Nanobody against lamprey fatty acid binding protein 10b: what each change does at the interface

The target is fatty acid binding protein 10b, liver basic, from Petromyzontidae (the lampreys); the sequence shown may be one domain of it.

Target: MAFNGKWKLISTDNYDEFMKICKFPDDVIAKGRDAVTETTIEQTGDKFVVKAVTNGKEVVNSFTLGQETSLTGTLGTSAKCIAVLEGGKLIYKVDKLTHTQEVKGDELIENVTAGNVTMIRKHKRVA

Starting nanobody: EVQLVESGGGLVQAGGSLRLSCVASGITFSFSFTAWYRQPPGNERDWVATINSLGISYADSVKGRFTVSRDNAKNTLYLQMNSLEPEDTATYYCWDFFRLIWGQGTLVTVSS

This is the structural model for those sequences.
């Protein structure tokens, strides 16, 4: 289970442009720029439990691949979506937003695309 | 096709109140990440308030005077504006994060 483990966010590319196209307020953008994020992923078969702690605030998502569920993303965004796993990539879309995650060695690579802007978040395995 | 339609704007005297509505048409949804913005005449759009799964936040200029609420049964997000000041004069818009769409706006004019 390649996703299993504890992951610490180490870099975020294209953060400011992504936050602006998504119309986040300036103070939210400022508070999130250097946020400390740690994510624990537990995959069992097709079931995932993902706990993300950002600056002490916890968000937990539980979902089964291929089944519609309510997911809460970074900064409190919630939507119904279906997560699928294709070629080692965890993929989910909500309307005009696409989110992918894949493990490459000891890194977890997140691509979050809104319109023509992609934010890339890289995490390092810490456990 | 999803559209956001604001209503409830109008002319009001300073110290008065208005309640704005943002109605989502086309599909049923809850307002899970939606914001109110306003554009004063001749200026850029300024953030007013945001509702998301972590709660509701407000710009400092409206705290204590404006309140966001929602009614999922009516697919409606509300902005209750109290103690209005001439500086609150603007076109008010709602913005939906997941769909990357603005409403068409509703004009609020606060006279002294």
């Amino acid at each position: 289970m390649a996703f299993n483990g504890k992951w610490k966010l180490i870099s975020t590319d294209n953060y400011d442009e992504f936050m602006k196209i998504c119309k986040f307020p300036d103070d939210v953008i400022a508070k999130g720029r250097d946020a400390v994020t740690e994510t624990t992923i537990e995959q069992t078969g097709d079931k995932f439990v993902v706990k993300a702690v950002t600056n002490g605030k916890e968000v937990v998502n539980s979902f089964t691949l291929g089944q519609e569920t309510s997911l809460t993303g970074t900064l409190g965004t919630s939507a119904k979506c279906i997560a699928v796993l294709e070629g080692g990539k965890l993929i989910y879309k909500v309307d005009k937003l696409t989110h992918t995650q894949e493990v490459k060695g000891d890194e977890l690579i997140e691509n979050v695309t809104a319109g023509n802007v992609t934010m890339i978040r890289k995490h390092k395995r810490v456990a | 096709e999803v559209q956001l339609v604001e209503s409830g704007g109008g002319l009001v005297q300073a110290g008065g109140s208005l309640r704005l509505s943002c109605v989502a048409s086309g599909i049923t949804f809850s307002f899970s990440f939606t914001a109110w913005y306003r554009q004063p005449p001749g200026n850029e759009r300024d953030w007013v308030a945001t509702i998301n799964s972590l709660g509701i936040s407000y710009a400092d200029s409206v705290k204590g005077r404006f309140t966001v609420s929602r009614d999922n049964a009516k697919n409606t997000l509300y902005l209750q504006m109290n103690s209005l000041e001439p500086e609150d004069t603007a076109t008010y818009y709602c913005w939906d994060f997941f769909r990357l769409i603005w409403g068409q706006g509703t004009l609020v004019t606060v006279s002294s």

All structures and binding outcomes here are computed predictions, not measurements, and residues are numbered sequentially along each chain rather than by an antibody scheme.

The first variant makes two changes in CDR2 of the binder, S53→A and L54→F. In the starting design, S53 makes a backbone-to-backbone H-bond with target G76 and a second H-bond from its side chain to the G76 backbone, while L54 packs only against G76. The variant comes out far ahead in the prediction, and both changes are carried forward. A53 keeps the backbone H-bond and rests on G76. F54 now reaches target K57, V59, T72 and T74 as well as G76. The larger aromatic surface at 54 probably helps, but the two changes aren't separated here.

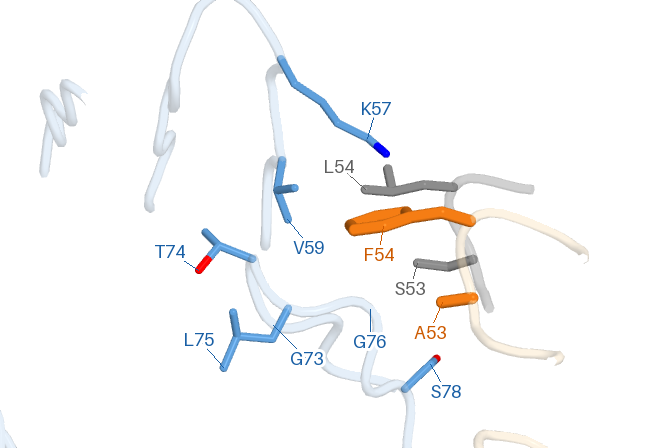
Close-up of L54F and S53A, with the old side chains gray, the new ones orange and target residues including K57, V59, T74 and G76 blue. Here and below, any dashes link polar atoms that lie close in one sampled model; the description keeps to bonds found in a majority of the models.

Next come F54→Y in CDR2 and F98→L in CDR3. F54 has the contacts just described. F98 packs against target T77, S78, A79, V94 and L97, and its backbone H-bonds with that of K96. This variant is inferior by the score, so the running best stays put. Y54 gains side-chain H-bonds to the backbones of G73 and T74 but loses T72; L98 keeps only T77, A79 and V94, without the K96 H-bond. A smaller, non-aromatic side chain at 98 may explain the drop, though the pair alone can't show that.

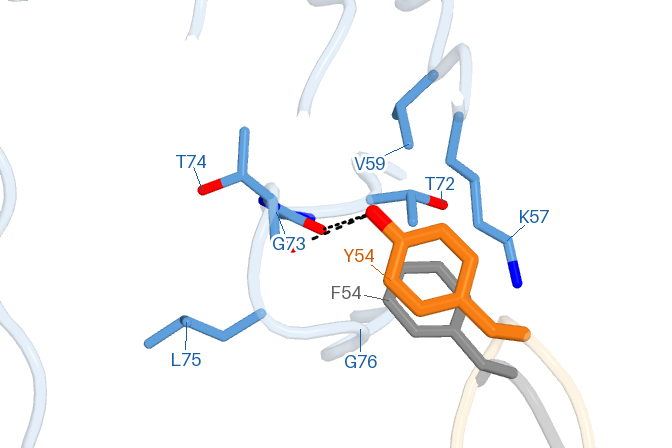
Close-up of F54Y near target K57, V59, T72, G73 and T74.

Another pair is A53→S, which restores the starting residue, and W95→D in CDR3. A53 has its backbone H-bond and packing at G76; W95 packs against target C22 and K23 and uses its side chain to H-bond the C22 backbone. The variant comes out far behind, and the model gives no reliable placement for the binder, so there are no new contacts to read. Swapping a large aromatic for a small charged group is the likelier culprit, but that is a guess from a pair.

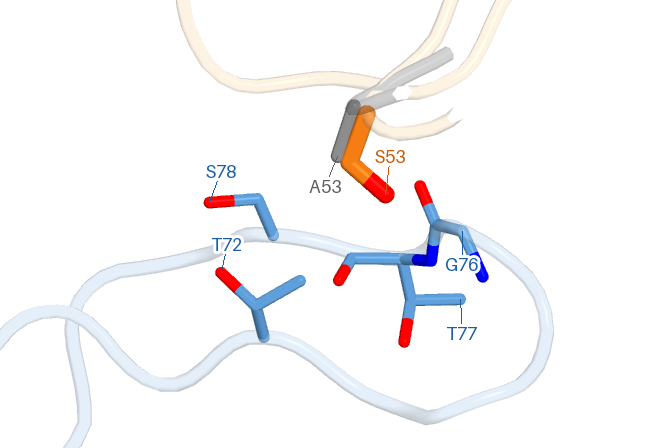
Close-up of A53S, with the variant laid onto the earlier design's pose, near target T72, G76, T77 and S78.

Now CDR1: F31→G and T34→L. Neither old residue has a steady contact with the target. The variant is superior by the score, and both changes join the running best. G31 only grazes S78 and A79, and L34 still has no steady contact. The differences show up at neighbors: S32 gains a backbone-to-backbone H-bond with S78 and packs on it, and N52 regains an H-bond to the L75 backbone, while F33 loses G76. Perhaps the small glycine lets this loop sit closer, but T34→L came along with it.

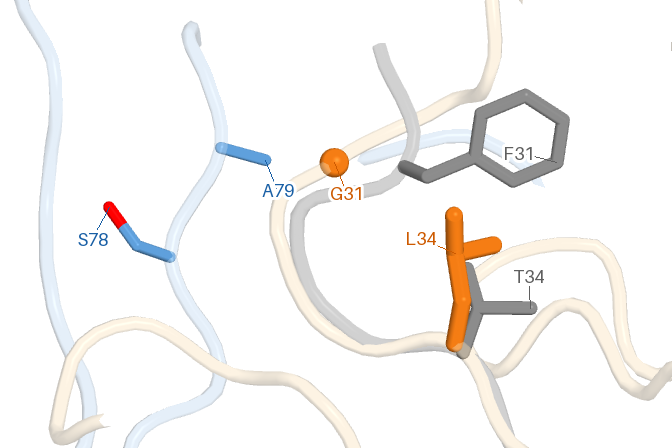
Close-up of F31G and T34L, with the old binder laid onto the new pose, near target S78 and A79.

The following variant combines G31→N with W95→Y. G31 has only its light touch on S78 and A79; W95 still packs on C22 and K23 and H-bonds the C22 backbone. It lands far behind the running best, again without a trustworthy pose. Tyrosine is aromatic but smaller than tryptophan, so lost surface at 95 is one possible reason; the asparagine could equally be involved.

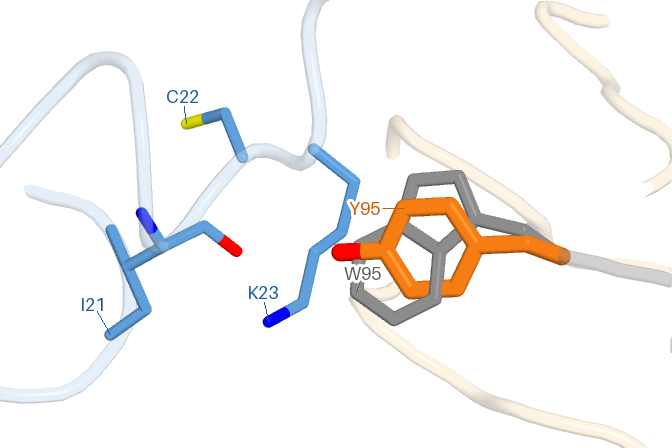
Close-up of W95Y, with the variant laid onto the earlier design's pose, near target I21, C22 and K23.

F98→L returns, this time alone. F98 has the same five packing partners as before, plus the backbone H-bond with K96. The variant comes out behind in the prediction, and F98 stays. L98 keeps the K96 H-bond but packs only on T77 and V94, and S32 loses its contacts with S78 even as G31 picks up a backbone H-bond there. Here the loss does belong to this change, and leucine's smaller surface fits it.

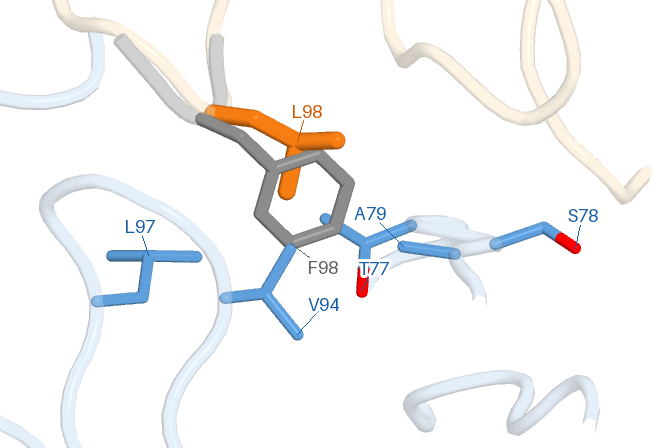
Close-up of F98L near target T77, S78, A79, V94 and L97.

Two phenylalanines change together next: F33→L in CDR1 and F54→L in CDR2. F33 packs on target F24 and T77; F54 packs on K57, V59, T72, T74, L75 and G76. The variant is far inferior by the score, and its modelled pose can't be relied on. Both positions lose an aromatic ring and some bulk, which probably matters, but the result doesn't say at which one.

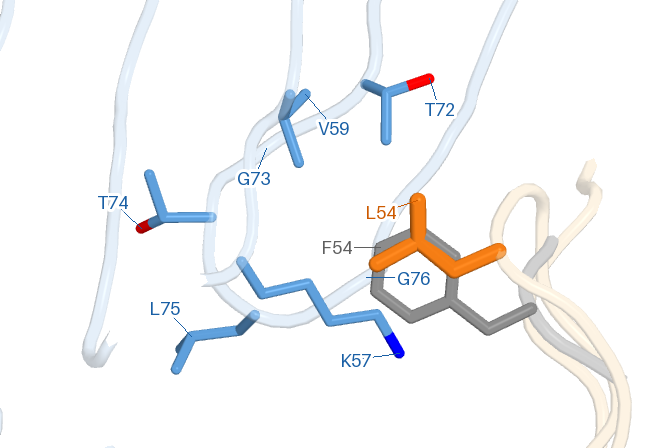
Close-up of F54L near target K57, V59, T72, T74, L75 and G76.

F54→V tests CDR2 on its own, against the same six target contacts. It comes out far behind, with no dependable placement, so F54 is kept. Since nothing else changed, the drop is down to this position. Valine is hydrophobic too, so greasiness alone doesn't seem to be enough; size, or the aromatic ring, appears to count.

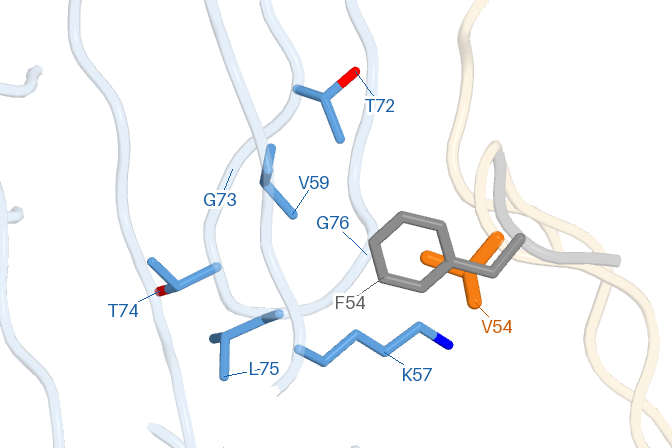
Close-up of F54V near target K57, V59, T72, T74, L75 and G76.

F33→Y is another single change, adding a hydroxyl to a ring that packs on target F24 and T77. This one comes out ahead, and Y33 enters the running best. The listed contacts are the same two residues, so they don't explain the gain. All one can say is that the added polar group is tolerated.

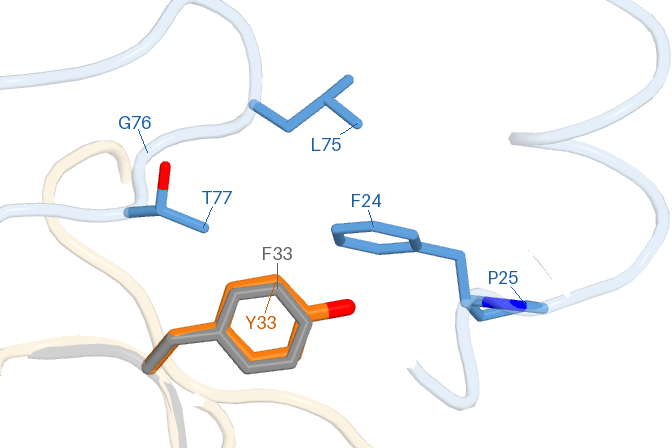
Close-up of F33Y near target F24, P25, L75, G76 and T77.

Then Y33→F undoes that change while F54→L is made alongside it. Y33 packs on F24 and T77, and F54 on K57, T72, T74, L75 and G76. The variant is inferior by a wide margin. F33 keeps both of its partners, but L54 is left with G76 alone, and L100 gains C22. The lost contacts point to position 54 as the main problem, though reverting Y33 may add to it.

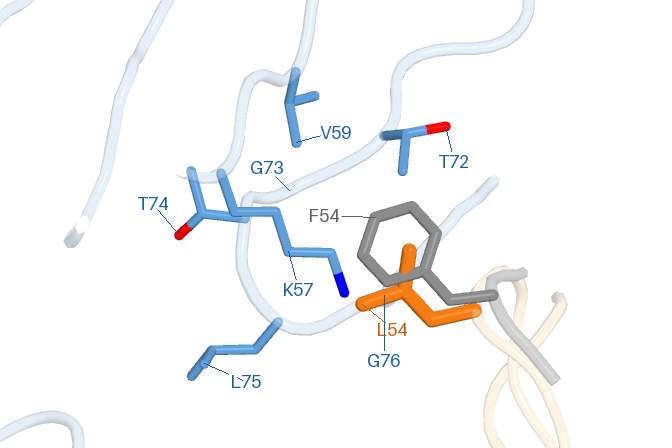
Close-up of F54L near target K57, T72, T74, L75 and G76.

F98→Y keeps the ring at 98 and adds a hydroxyl, where F98 packs on T77, S78, A79, V94 and L97. The prediction puts it level with the running best, so F98 stays. Y98 holds every old contact, including the K96 backbone H-bond, and its side chain adds an H-bond to the S78 backbone. That extra H-bond brings no visible gain, perhaps because polar groups pay a cost for leaving water.

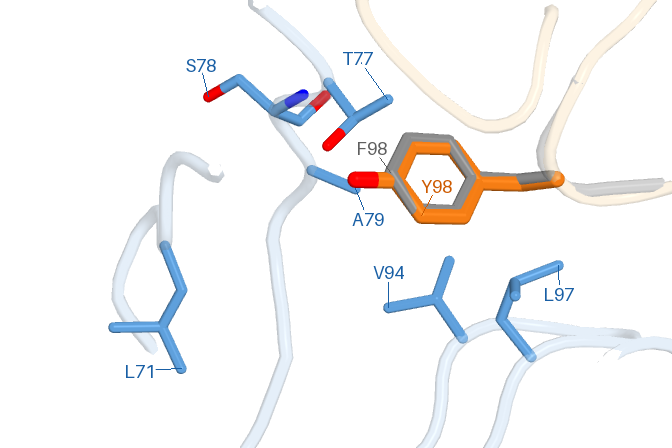
Close-up of F98Y near target T77, S78, A79, V94 and L97.

At the CDR2 position beside F54, A53→Q swaps a small side chain for a longer polar one. A53 has its backbone H-bond with G76 and packs there. By the score there's nothing to choose between the two, and A53 remains. Q53 keeps the backbone H-bond and also packs on T72 and S78, so the extra reach is accommodated without a predicted benefit.

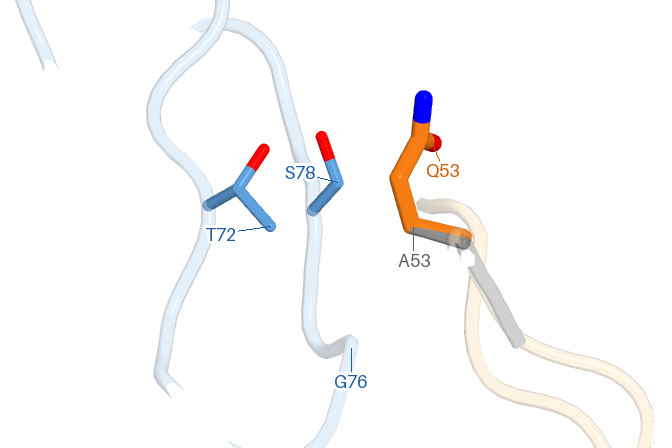
Close-up of A53Q near target T72, G76 and S78.

G31→N now appears with F98→M. G31 grazes S78 and A79, and F98 has its usual five packing partners and K96 H-bond. The variant comes out far behind in the prediction. N31 only brushes S78, M98 keeps just V94 and L97, and S32 loses its H-bonds to G76 and S78. Methionine is hydrophobic but has no ring, which may be part of the trouble; the share due to N31 is unknown.

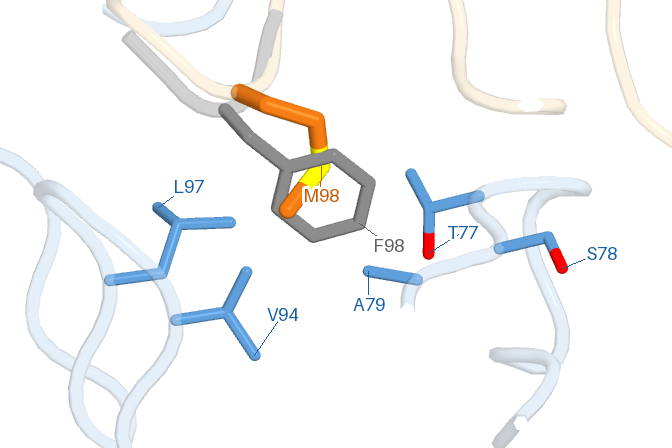
Close-up of F98M near target T77, S78, A79, V94 and L97.

Two aromatics are replaced by charged residues in Y33→R with W95→D. Y33 packs on F24 and T77; W95 packs on C22 and K23 and H-bonds the C22 backbone. It is far inferior by the score, with no credible pose. Charge in place of aromatic surface is a reasonable explanation, but the pair leaves open which change does more harm.

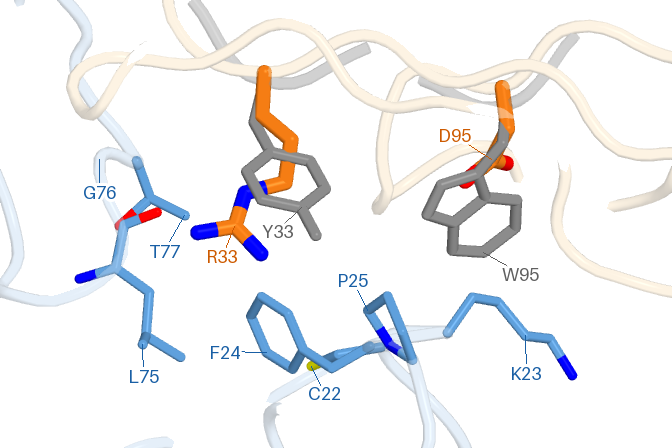
Close-up of Y33R and W95D, with the variant laid onto the earlier design's pose, near target C22, K23, F24 and T77.

In CDR1, G31→Q comes with S32→N. G31 has its slight contact with S78 and A79, while S32 packs on S78, shares a backbone H-bond with it, and H-bonds the backbones of G76 and S78 through its side chain. The variant ties with the running best, which stays as it is. Q31 packs on A79 and V94 and H-bonds D95; N32 keeps the backbone H-bond and packing but not the side-chain H-bonds. Gains and losses may simply balance.

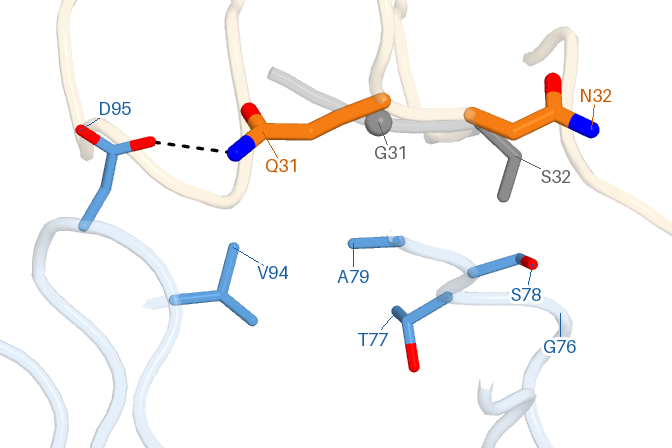
Close-up of S32N and G31Q near target G76, S78, A79, V94 and D95.

F98→D puts a negative charge where F98 packs on T77, S78, A79, V94 and L97. The variant falls far behind, so F98 is retained. D98 H-bonds the S78 backbone but loses all the packing and the K96 H-bond, and S32 and F54 lose contacts too. A small charged group is a poor match for a largely hydrophobic patch, and one H-bond doesn't seem to make up for it.

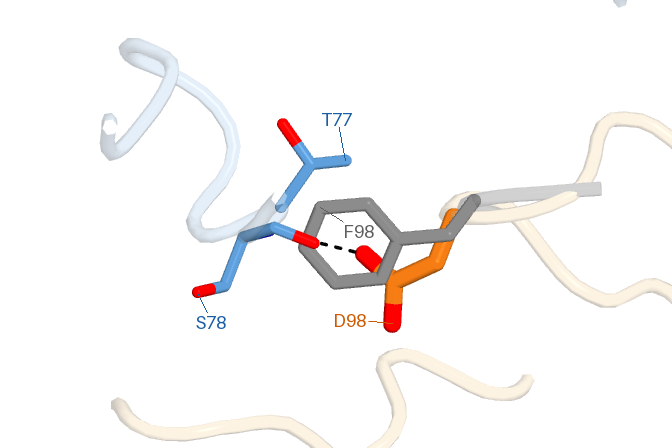
Close-up of F98D, with the old binder laid onto the new pose, near target T77 and S78.

The overall best is therefore the starting design with F31→G, F33→Y, T34→L, S53→A and L54→F, and it comes out far ahead of the start in the prediction.

Best design: EVQLVESGGGLVQAGGSLRLSCVASGITFSGSYLAWYRQPPGNERDWVATINAFGISYADSVKGRFTVSRDNAKNTLYLQMNSLEPEDTATYYCWDFFRLIWGQGTLVTVSS

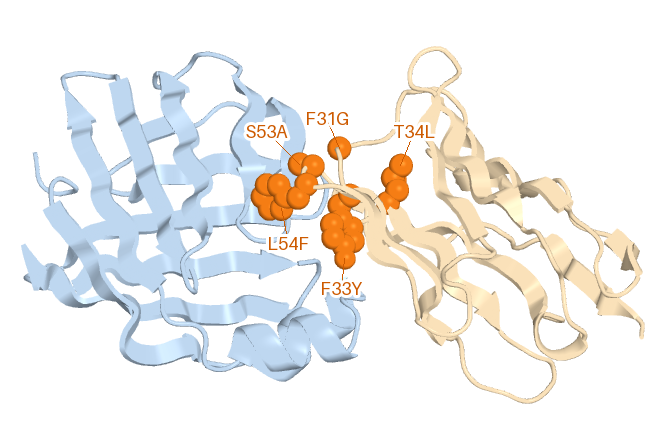
The whole final complex, with the target pale blue, the binder pale orange and the side chains that differ from the start as orange spheres.

What do the predictions favor against this target? Mostly, aromatic side chains at a few CDR positions. At 54, keep phenylalanine: valine alone is far worse, and leucine does badly in both pairs that include it. Tyrosine there was tried only beside F98→L, so it stays unresolved. At 98, phenylalanine and tyrosine score alike, leucine is worse and aspartate far worse; methionine failed only in a pair. At 33, tyrosine is preferred over phenylalanine, while leucine and arginine were seen only in failing pairs. At 95, keep tryptophan, with the caveat that aspartate and tyrosine were never tested alone.

Position 53 is more forgiving: alanine and glutamine are equivalent, and both keep the backbone H-bond with G76. At 31, glycine is a sound choice; glutamine holds level when paired with S32→N, whereas asparagine sits in two failing pairs and is best avoided until tested alone. R99, which forms a salt bridge with target D95, and F97, which packs on C22, F24, T77 and L97, were never varied, so keeping them is the cautious choice. Above all, avoid trading the aromatic packing at 54 or 98 for a small or charged side chain.